User: The target is a DUF4242 domain-containing protein from an Actinomycetes bacterium, possibly just one domain of it. The binder is an antibody Fv.

Target sequence: MPKFLIDRNFSKITEDELGEFAKNSKRMAIERFHDVVWHHSHVVIDPDGVVHTFCIYSAPDEARLRAHAAAFGGHQIDSIAIIAGDVDPDEIAV

Starting Fv: VH: EVQLVESGGGLVQPGGSLRLSCAASGFTISDYWMHWVRQAPGKGLEWVASILVEDDDPYYADSVKGRFTISADTSKNTAYLQMNSLRAEDTAVYYCARGEGASTMDYWGQGTLVTVSS VL: DIQMTQSPSSLSASVGDRVTITCRASQSILNALAWYQQKPGKAPKLLIYSVPFLHSGVPSRFSGSRSGTDFTLTISSLQPEDFATYYCQQTYSDSGTFGQGTKVEIK

The two are predicted to dock like this:
């Protein structure tokens, strides 16, 4: 299954509210979207206090990711990109 | 262009049955949630039923549970609402809607009128 | 069940006015609220989802905000095409409860 990087914009929500959305995201993947696999997310807060998450997911396609996102709600998807690969500094010789 | 066209409404007596159809074009219903929302004359909007089409996973309002069945035929790109044991309070315009989530509805059809009357 | 109390039930306004409509949830729903516009004889149209996000193609004069369980739809400068009935909907639960609507009429 392809891997995707998702930029989710949650607007100005609290840390507790983000925790509730994270729980909902996990429940939706486990209970309804068995083909959507959550790997990791980075929480980023911009200077205006807007909360973003940069999430790494596996799914069959973008449509399943958008359906999963809509099911747990609370955010706008700012972008979805296919992850073409990883570069690990430990594997780079100098 | 996204379009939803409802059909199958009409006049029916209490206890009767009707089957509503929602023909979709401009998108593939298996990628989306499909919804039925009704509006009684002069009243507000009331959610009736939803289905996550790919998973064939239906949800119903308590007022219609056991009487109505939502379904989809992906080969015809069409959603359905089978309405049994109809009551006068089921009289409404029935809208079909598309959504990316279980509740939010981004595109709507123009509706079909169901009248349940003696 | 989550109940949505919408106010006012109707209002009169002139082109160019700032219009504010409120919706209160009976319990916490986070930001899971949508706003719809409906003109007579027409289907509703989505304006705002997961407050405050605008649906694609919706004019920027529409905005949504939240304070706790109180939600507000604002039209910053009312246009002739904005005379309609507006509905909120909680999108927190699968049952998707609507408010009773607010009719915005020409003064």
């Amino acid at each position: 299954m392809p891997k995707f990087l998702i930029d989710r914009n949650f607007s100005k929500i609290t840390e507790d509210e983000l925790g509730e959305f994270a729980k909902n995201s996990k429940r939706m993947a486990i209970e309804r979207f068995h083909d959507v696999v959550w790997h990791h997310s980075h929480v980023v807060i911009d200077p205006d206090g807007v909360v973003h998450t940069f999430c790494i997911y596996s799914a069959p396609d973008e449509a399943r990711l958008r359906a999963h996102a809509a099911a747990f709600g609370g955010h706008q998807i700012d972008s979805i990109a296919i992850i073409a690969g990883d570069v690990d500094p430990d594997e780079i010789a100098v | 262009e996204v379009q939803l066209v409802e059909s199958g409404g009409g006049l029916v007596q209490p206890g009767g049955s009707l089957r509503l159809s929602c023909a979709a074009s401009g998108f593939t219903i298996s990628d989306y949630w499909m919804h039925w929302v009704r509006q009684a004359p002069g009243k507000g909007l009331e959610w009736v039923a939803s289905i996550l089409v790919e998973d064939d996973d239906p949800y119903y309002a308590d007022s219609v549970k056991g009487r109505f069945t939502i379904s989809a035929d992906t080969s015809k790109n069409t959603a359905y609402l089978q309405m049994n044991s109809l009551r006068a309070e089921d009289t409404a315009v029935y809208y079909c809607a598309r959504g990316e989530g279980a509740s939010t509805m981004d595109y709507w059809g123009q509706g079909t009128l169901v009248t349940v009357s003696s | 069940d989550i109940q949505m109390t919408q106010s006012p039930s109707s209002l009169s306004a002139s082109v160019g006015d700032r219009v504010t409509i409120t919706c209160r949830a009976s319990q916490s729903i986070l930001n899971a609220l949508a706003w719809y516009q409906q003109k007579p004889g027409k289907a509703p149209k989505l304006l705002i989802y997961s407050v405050p996000f605008l649906h694609s193609g919706v004019p920027s004069r529409f905005s949504g905000s939240r304070s706790g369980t109180d939600f507000t739809l604002t039209i910053s400068s009312l246009q002739p095409e904005d005379f309609a009935t507006y509905y909120c909907q909680q999108t927190y639960s699968d049952s998707g409860t609507f408010g009773q609507g607010t009719k915005v009429e020409i003064k």

Where is the site?

Expert: It spans helical residues from E17 to R32 and A63 to A71, strand residues N9 to S11, Q76 and I77, and loop residues including F33 and G74. Target residues have no prefix, while H: and L: mark the antibody's heavy and light chains, each numbered sequentially. All structures and binding effects here come from computation, not experiment.

User: Each mutant is built on and compared with the incumbent, the best design so far. What does F to Y at position L:53 do?

Expert: It is expected to hurt. In CDR-L2, L:F53 lies against N9, F10, S11, H75 and Q76. Tyrosine adds only a hydroxyl, yet the mutant has no reliable pose, so this patch may accommodate a polar tip poorly.

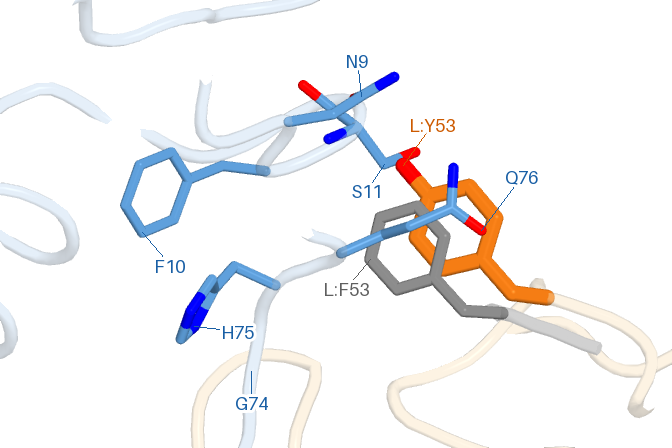
F to Y at L:53 near N9, S11 and Q76, with the old side chain gray, the new one orange and target residues blue. Here and below, any dashes link polar atoms that lie close in one sampled model; the text goes by what most predictions agree on, which may be fewer bonds.

User: What about E to Y at position H:100 with S to H at position L:50?

Expert: The pair is predicted to be severely damaging. H:E100 in CDR-H3 only grazes the helix around A70, while L:S50 in CDR-L2 sits against G74 and hydrogen-bonds to its backbone. The mutant cannot be placed confidently. Histidine may crowd that loop, but either replacement could be responsible.

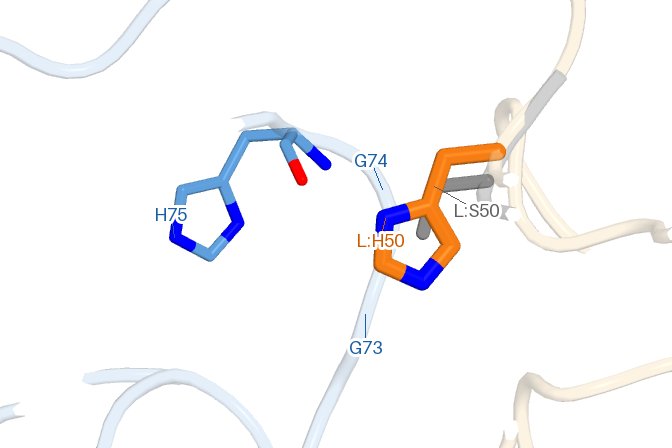
S to H at L:50, with G73, G74 and H75.

User: And V in place of N at position L:31?

Expert: This should be a much weaker binder, by prediction. L:N31 in CDR-L1 touches F21 and G74 and hydrogen-bonds to the G74 backbone. Valine's side chain cannot make that bond, which may be why no dependable pose emerges.

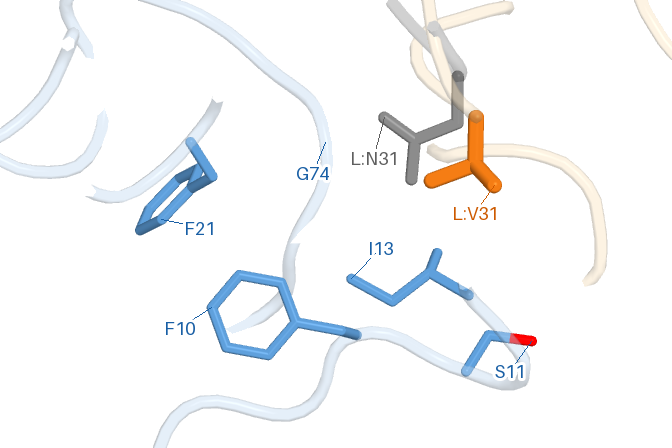
N to V at L:31, with F10, F21 and G74.

User: How does F to Q at position L:53 fare?

Expert: A weaker binder is expected. Glutamine keeps no steady hold where the ring lay, and the pose shifts. New contacts form with R32, A70 and A71, but the hydrogen bonds from H:Y59 to R32 and L:N31 to G74 are lost. The ring may help set the antibody's orientation.

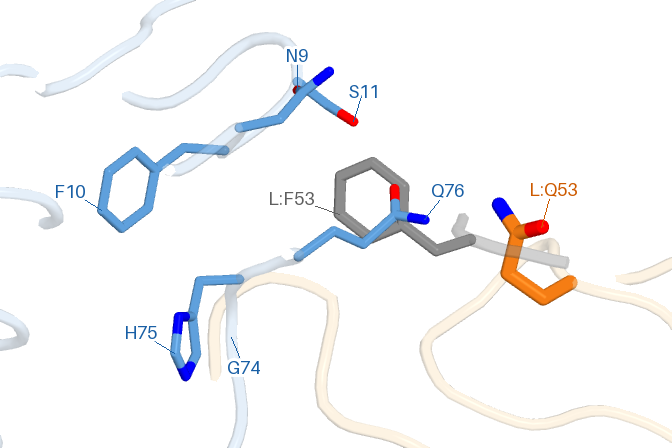
F to Q at L:53, with N9, S11 and Q76.

User: Suppose D to F at position H:55 accompanies F to P at position L:53.

Expert: Together they are expected to hurt. In CDR-H2, H:55 trades a salt bridge with R64 for packing against R64 and A67. L:P53 has no lasting target contact, the pose moves, and L:N31 lets go of F21 and G74. The two replacements' effects cannot be separated.

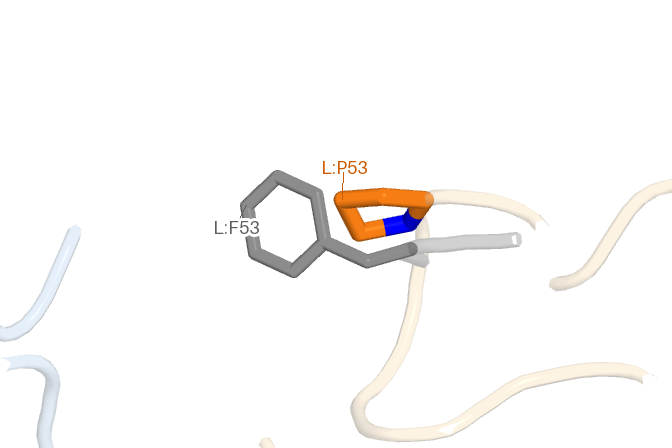
F to P at L:53, with the old binder laid onto the new pose and no target residue near enough to draw.

User: What happens with N to Q at position L:31?

Expert: It is predicted to be tolerated, with no real change. The longer amide keeps the G74 backbone bond and adds one to the F10 backbone, though it leaves F21 and L:F53 leaves F10. Set beside valine, this suggests that the position needs hydrogen bonding more than an exact length. The incumbent stays.

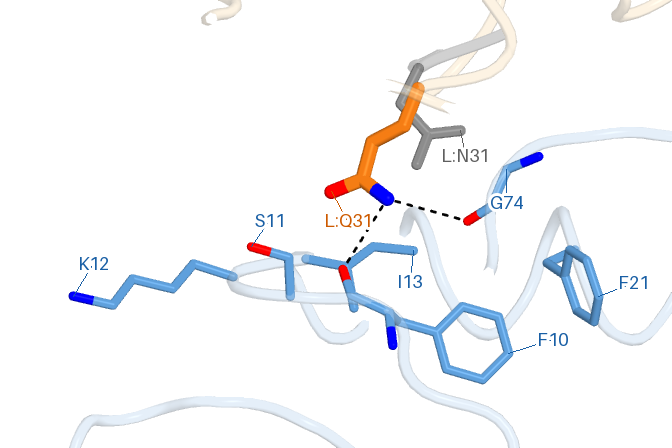
N to Q at L:31, with F10, F21 and G74.

User: And E to Y at position H:54?

Expert: The prediction is neutral, so it is not kept. This CDR-H2 glutamate only brushes R64. Tyrosine rests against that arginine, and L:Y49 gains a hydrogen bond to Q76, but the extra contacts bring no evident benefit.

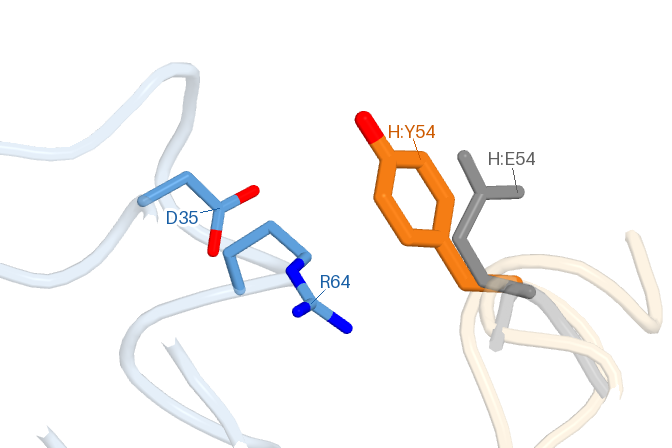
E to Y at H:54, with D35 and R64.

User: What about E to A at that same position?

Expert: That is also predicted to be tolerated, leaving the incumbent in place. Alanine skims R64 much as glutamate does. With acidic, aromatic and small residues performing alike, H:54 appears peripheral.

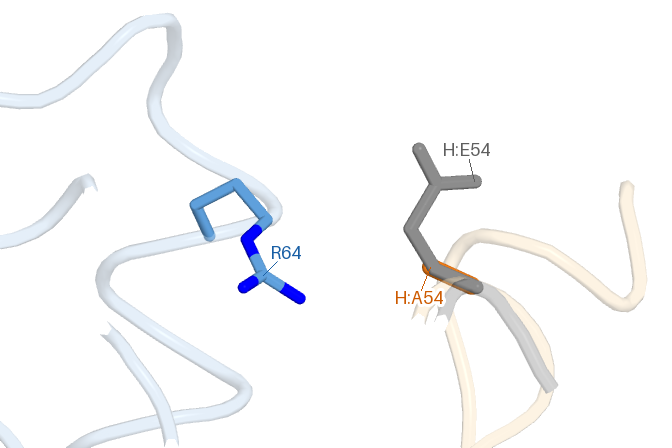
E to A at H:54, with R64.

User: What comes of E to D at position H:100 plus G to D at position H:101?

Expert: The pair is predicted to be advantageous and becomes the incumbent. Both original CDR-H3 residues only skim the target. H:D100 still does, but H:D101 lies against R66 and I77 and forms a salt bridge with R66. That charge pairing is a plausible cause, though neither replacement is tested alone.

Elsewhere, H:S103 hydrogen-bonds to the A70 backbone and L:Y49 to Q76. L:N31 leaves F21 and switches its backbone bond from G74 to F10, while L:F53 loses F10.

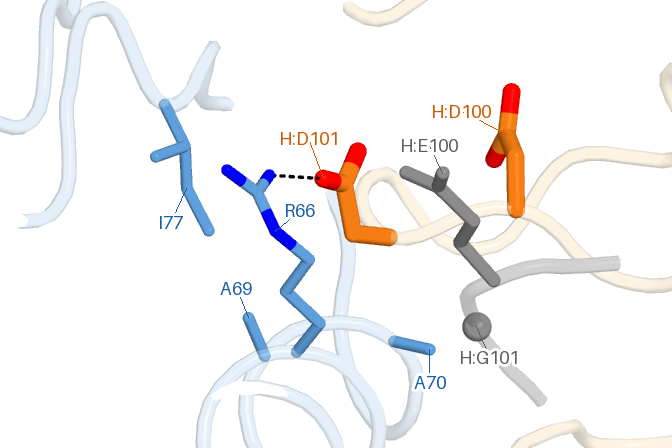
E to D at H:100 and G to D at H:101, with R66, A70 and I77 and the old binder laid onto the new pose.

User: From there, what about F to A at position L:53 with Y to D at position L:92?

Expert: Expect a far weaker binder. L:F53 now rests on N9 and Q76, whereas alanine scarcely reaches Q76. L:Y92 in CDR-L3 brushes E20, N24 and F72, and aspartate retains only the light touch on F72. The bond from L:Y49 to Q76 also goes. Lost packing or a negative charge near E20 could each contribute.

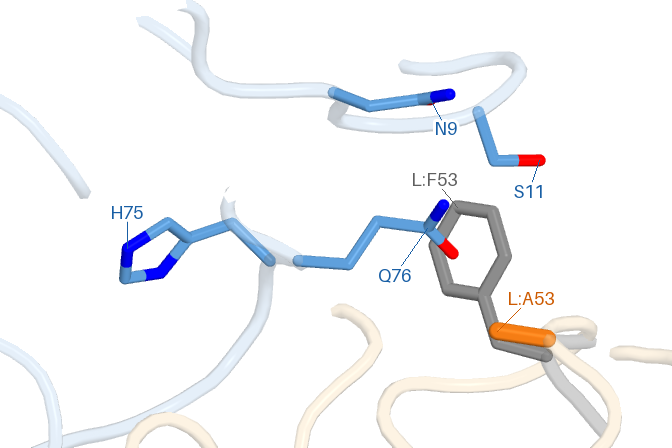
F to A at L:53, with N9, S11 and Q76.

User: And Y to V at position H:59 with N to D at position L:31?

Expert: This mutant is predicted to be highly damaging, and its pose is uncertain. H:Y59 in CDR-H2 lies against R32 and hydrogen-bonds to it, while L:N31 bonds to the F10 backbone. Valine lacks the hydroxyl and aspartate lacks the amide donor, so both bonds may be at risk. Neither replacement can be singled out.

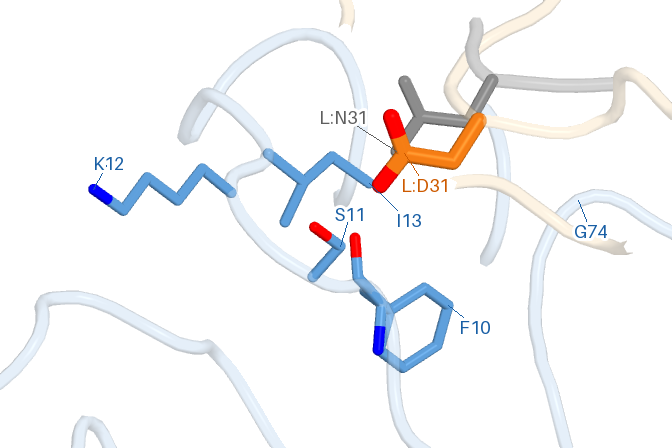
N to D at L:31, with F10, S11 and G74.

User: How about D to E at position H:57?

Expert: It is predicted to be tolerated without gain and is not carried forward. The CDR-H2 aspartate forms a salt bridge with R32, whereas the longer glutamate only grazes it. That bridge seems dispensable, perhaps because R32 has other partners.

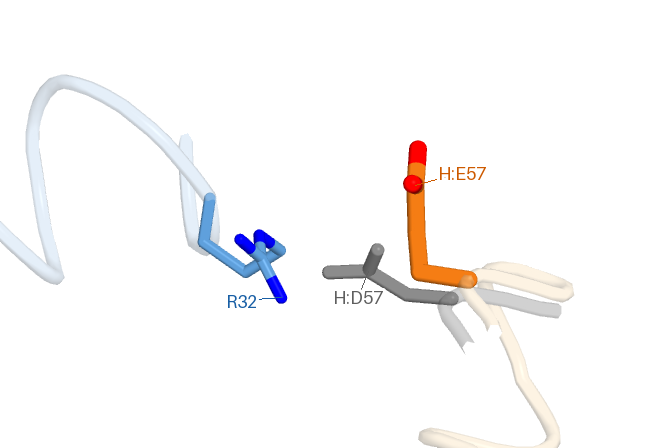
D to E at H:57, with R32.

User: What does F to Y at position L:53 do in this incumbent?

Expert: Here it is expected to hurt badly. Tyrosine hydrogen-bonds to Q76 in place of the packing on N9 and Q76, and the pose shifts. Despite new contacts with A70 and R32, H:D31 leaves A63, H:Y59 loses its R32 bond and H:D101 stops packing on R66. One new hydrogen bond apparently cannot offset that rearrangement.

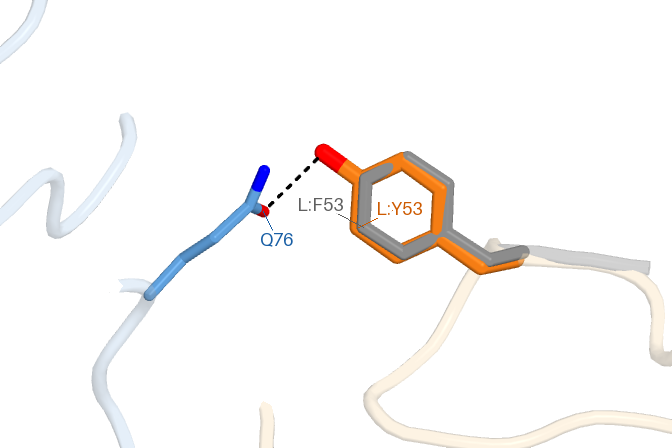
F to Y at L:53, with Q76 and the old binder laid onto the new pose.

User: And F to T at position L:53?

Expert: Threonine is expected to give a weaker binder. It finds no consistent target contact, and the pose shifts with the same heavy-chain losses as for tyrosine. It is probably too short to stand in for the ring.

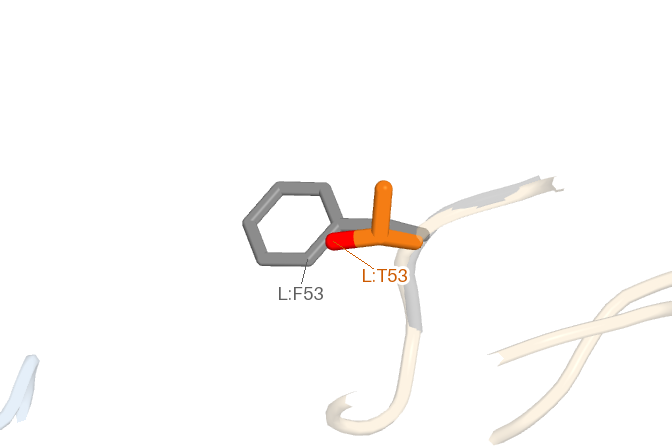
F to T at L:53, with the old binder laid onto the new pose and no target residue within drawing range.

User: What is the effect of L to H at position H:52?

Expert: It is predicted to be very damaging. This CDR-H2 leucine packs against F33. Histidine touches both F33 and A67, and H:E54 gains a salt bridge with R64, although H:D31 loses A63. The contacts do not readily explain so large a drop; a polar ring may suit this nonpolar spot poorly.

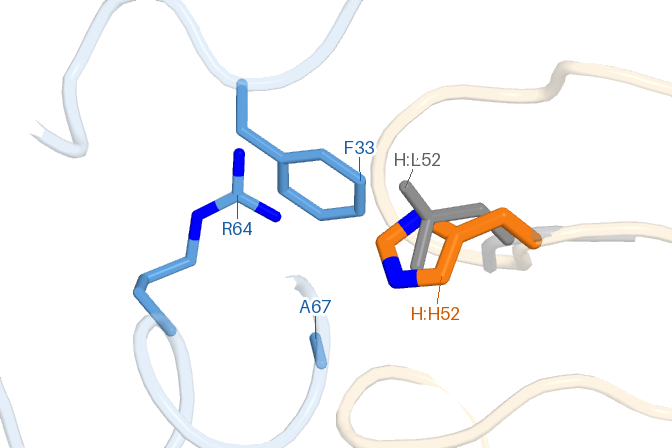
L to H at H:52, with F33, R64 and A67.

User: What about W to Y at position H:33?

Expert: It is expected to help, and this mutant becomes the incumbent. The CDR-H1 tryptophan covers A70 and A71 and hydrogen-bonds to the A67 backbone. Tyrosine stays on A70 and bonds to R32 instead. The smaller ring may fit the alanine-rich helix better while giving the arginine a polar partner.

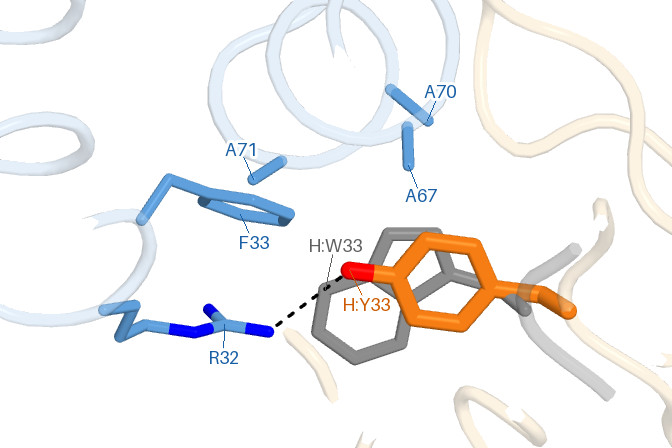
W to Y at H:33, with R32, A67, A70 and A71.

User: And G to K at position L:96?

Expert: A stronger binder is expected, so it is carried forward. Neither residue holds a steady target contact from this CDR-L3 position. Elsewhere, H:Y33 gains packing on A67 and L:N31 a hydrogen bond to S11. The effect is presumably indirect, perhaps through loop shape, but the contacts do not establish how.

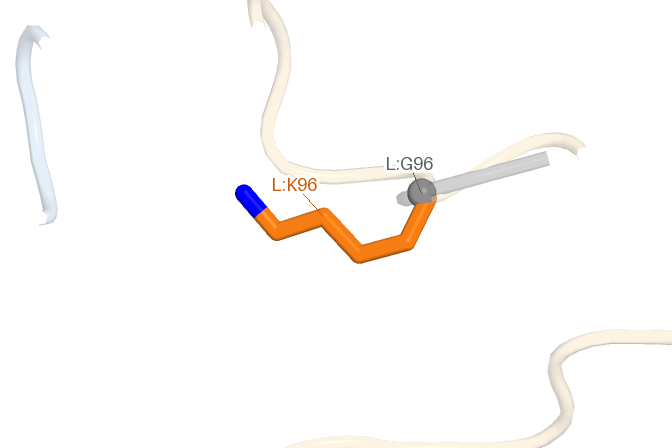
G to K at L:96, with no target residue close enough to show.

User: How does Y to I at position H:33 turn out?

Expert: It is expected to hurt greatly. Tyrosine now lies across A67 and A70, whereas isoleucine only just reaches A70, and L:N31 loses its S11 bond. Hydrophobicity alone seems insufficient: this helix face appears to need the reach and flat surface of a ring.

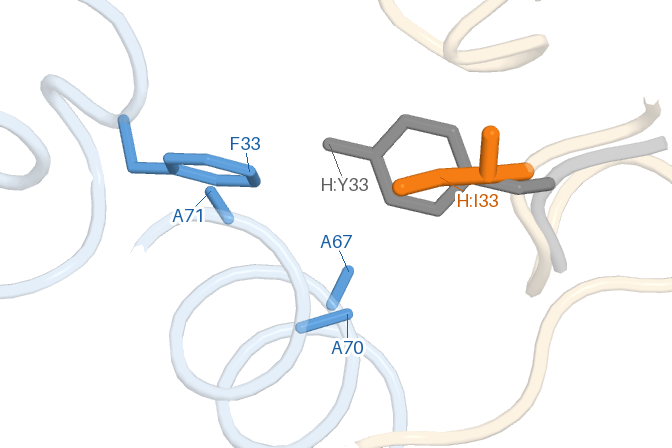
Y to I at H:33, with F33, A67, A70 and A71.

User: Which design is best overall?

Expert: The one combining W to Y at position H:33, E to D at H:100, G to D at H:101 and G to K at L:96. It has a confidently modelled interface and is predicted to be a much stronger binder than the start.

Final Fv: VH: EVQLVESGGGLVQPGGSLRLSCAASGFTISDYYMHWVRQAPGKGLEWVASILVEDDDPYYADSVKGRFTISADTSKNTAYLQMNSLRAEDTAVYYCARGDDASTMDYWGQGTLVTVSS VL: DIQMTQSPSSLSASVGDRVTITCRASQSILNALAWYQQKPGKAPKLLIYSVPFLHSGVPSRFSGSRSGTDFTLTISSLQPEDFATYYCQQTYSDSKTFGQGTKVEIK

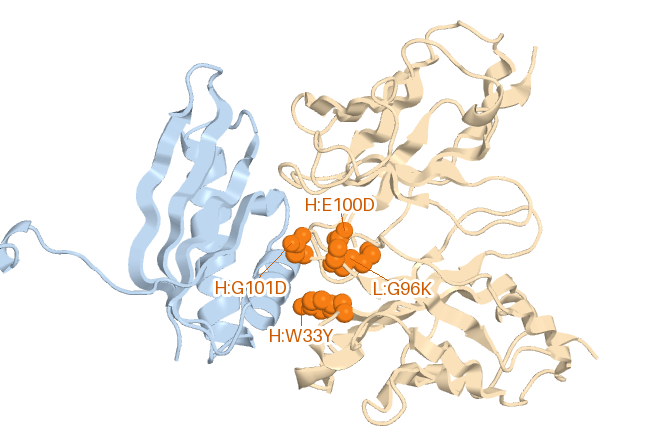
The whole final complex, with the target pale blue, the binder pale orange and side chains that differ from the start as orange spheres.

User: What does this target want from a binder?

Expert: On the light chain, the predictions favor phenylalanine at L:53 against N9, S11 and Q76, and a neutral amide at L:31 to bond with the target backbone. Lysine at L:96 is favored without directly gripping the target.

On the heavy chain, they favor tyrosine at H:33 across A67 and A70, leucine at H:52 against F33, and the aspartate pair at H:100 and H:101, the latter meeting R66. H:54 is permissive, and H:57 accepts either acid.

Other modelled contacts include L:S50 with G74 and H75, H:Y59 and L:D94 with R32, H:D55 with R64, and L:R66 with E17, though none is tested alone.

The predictions argue against replacing L:F53, even with tyrosine, and against valine at L:31, isoleucine at H:33 and histidine at H:52. They also warn against trading an established fit for extra contacts.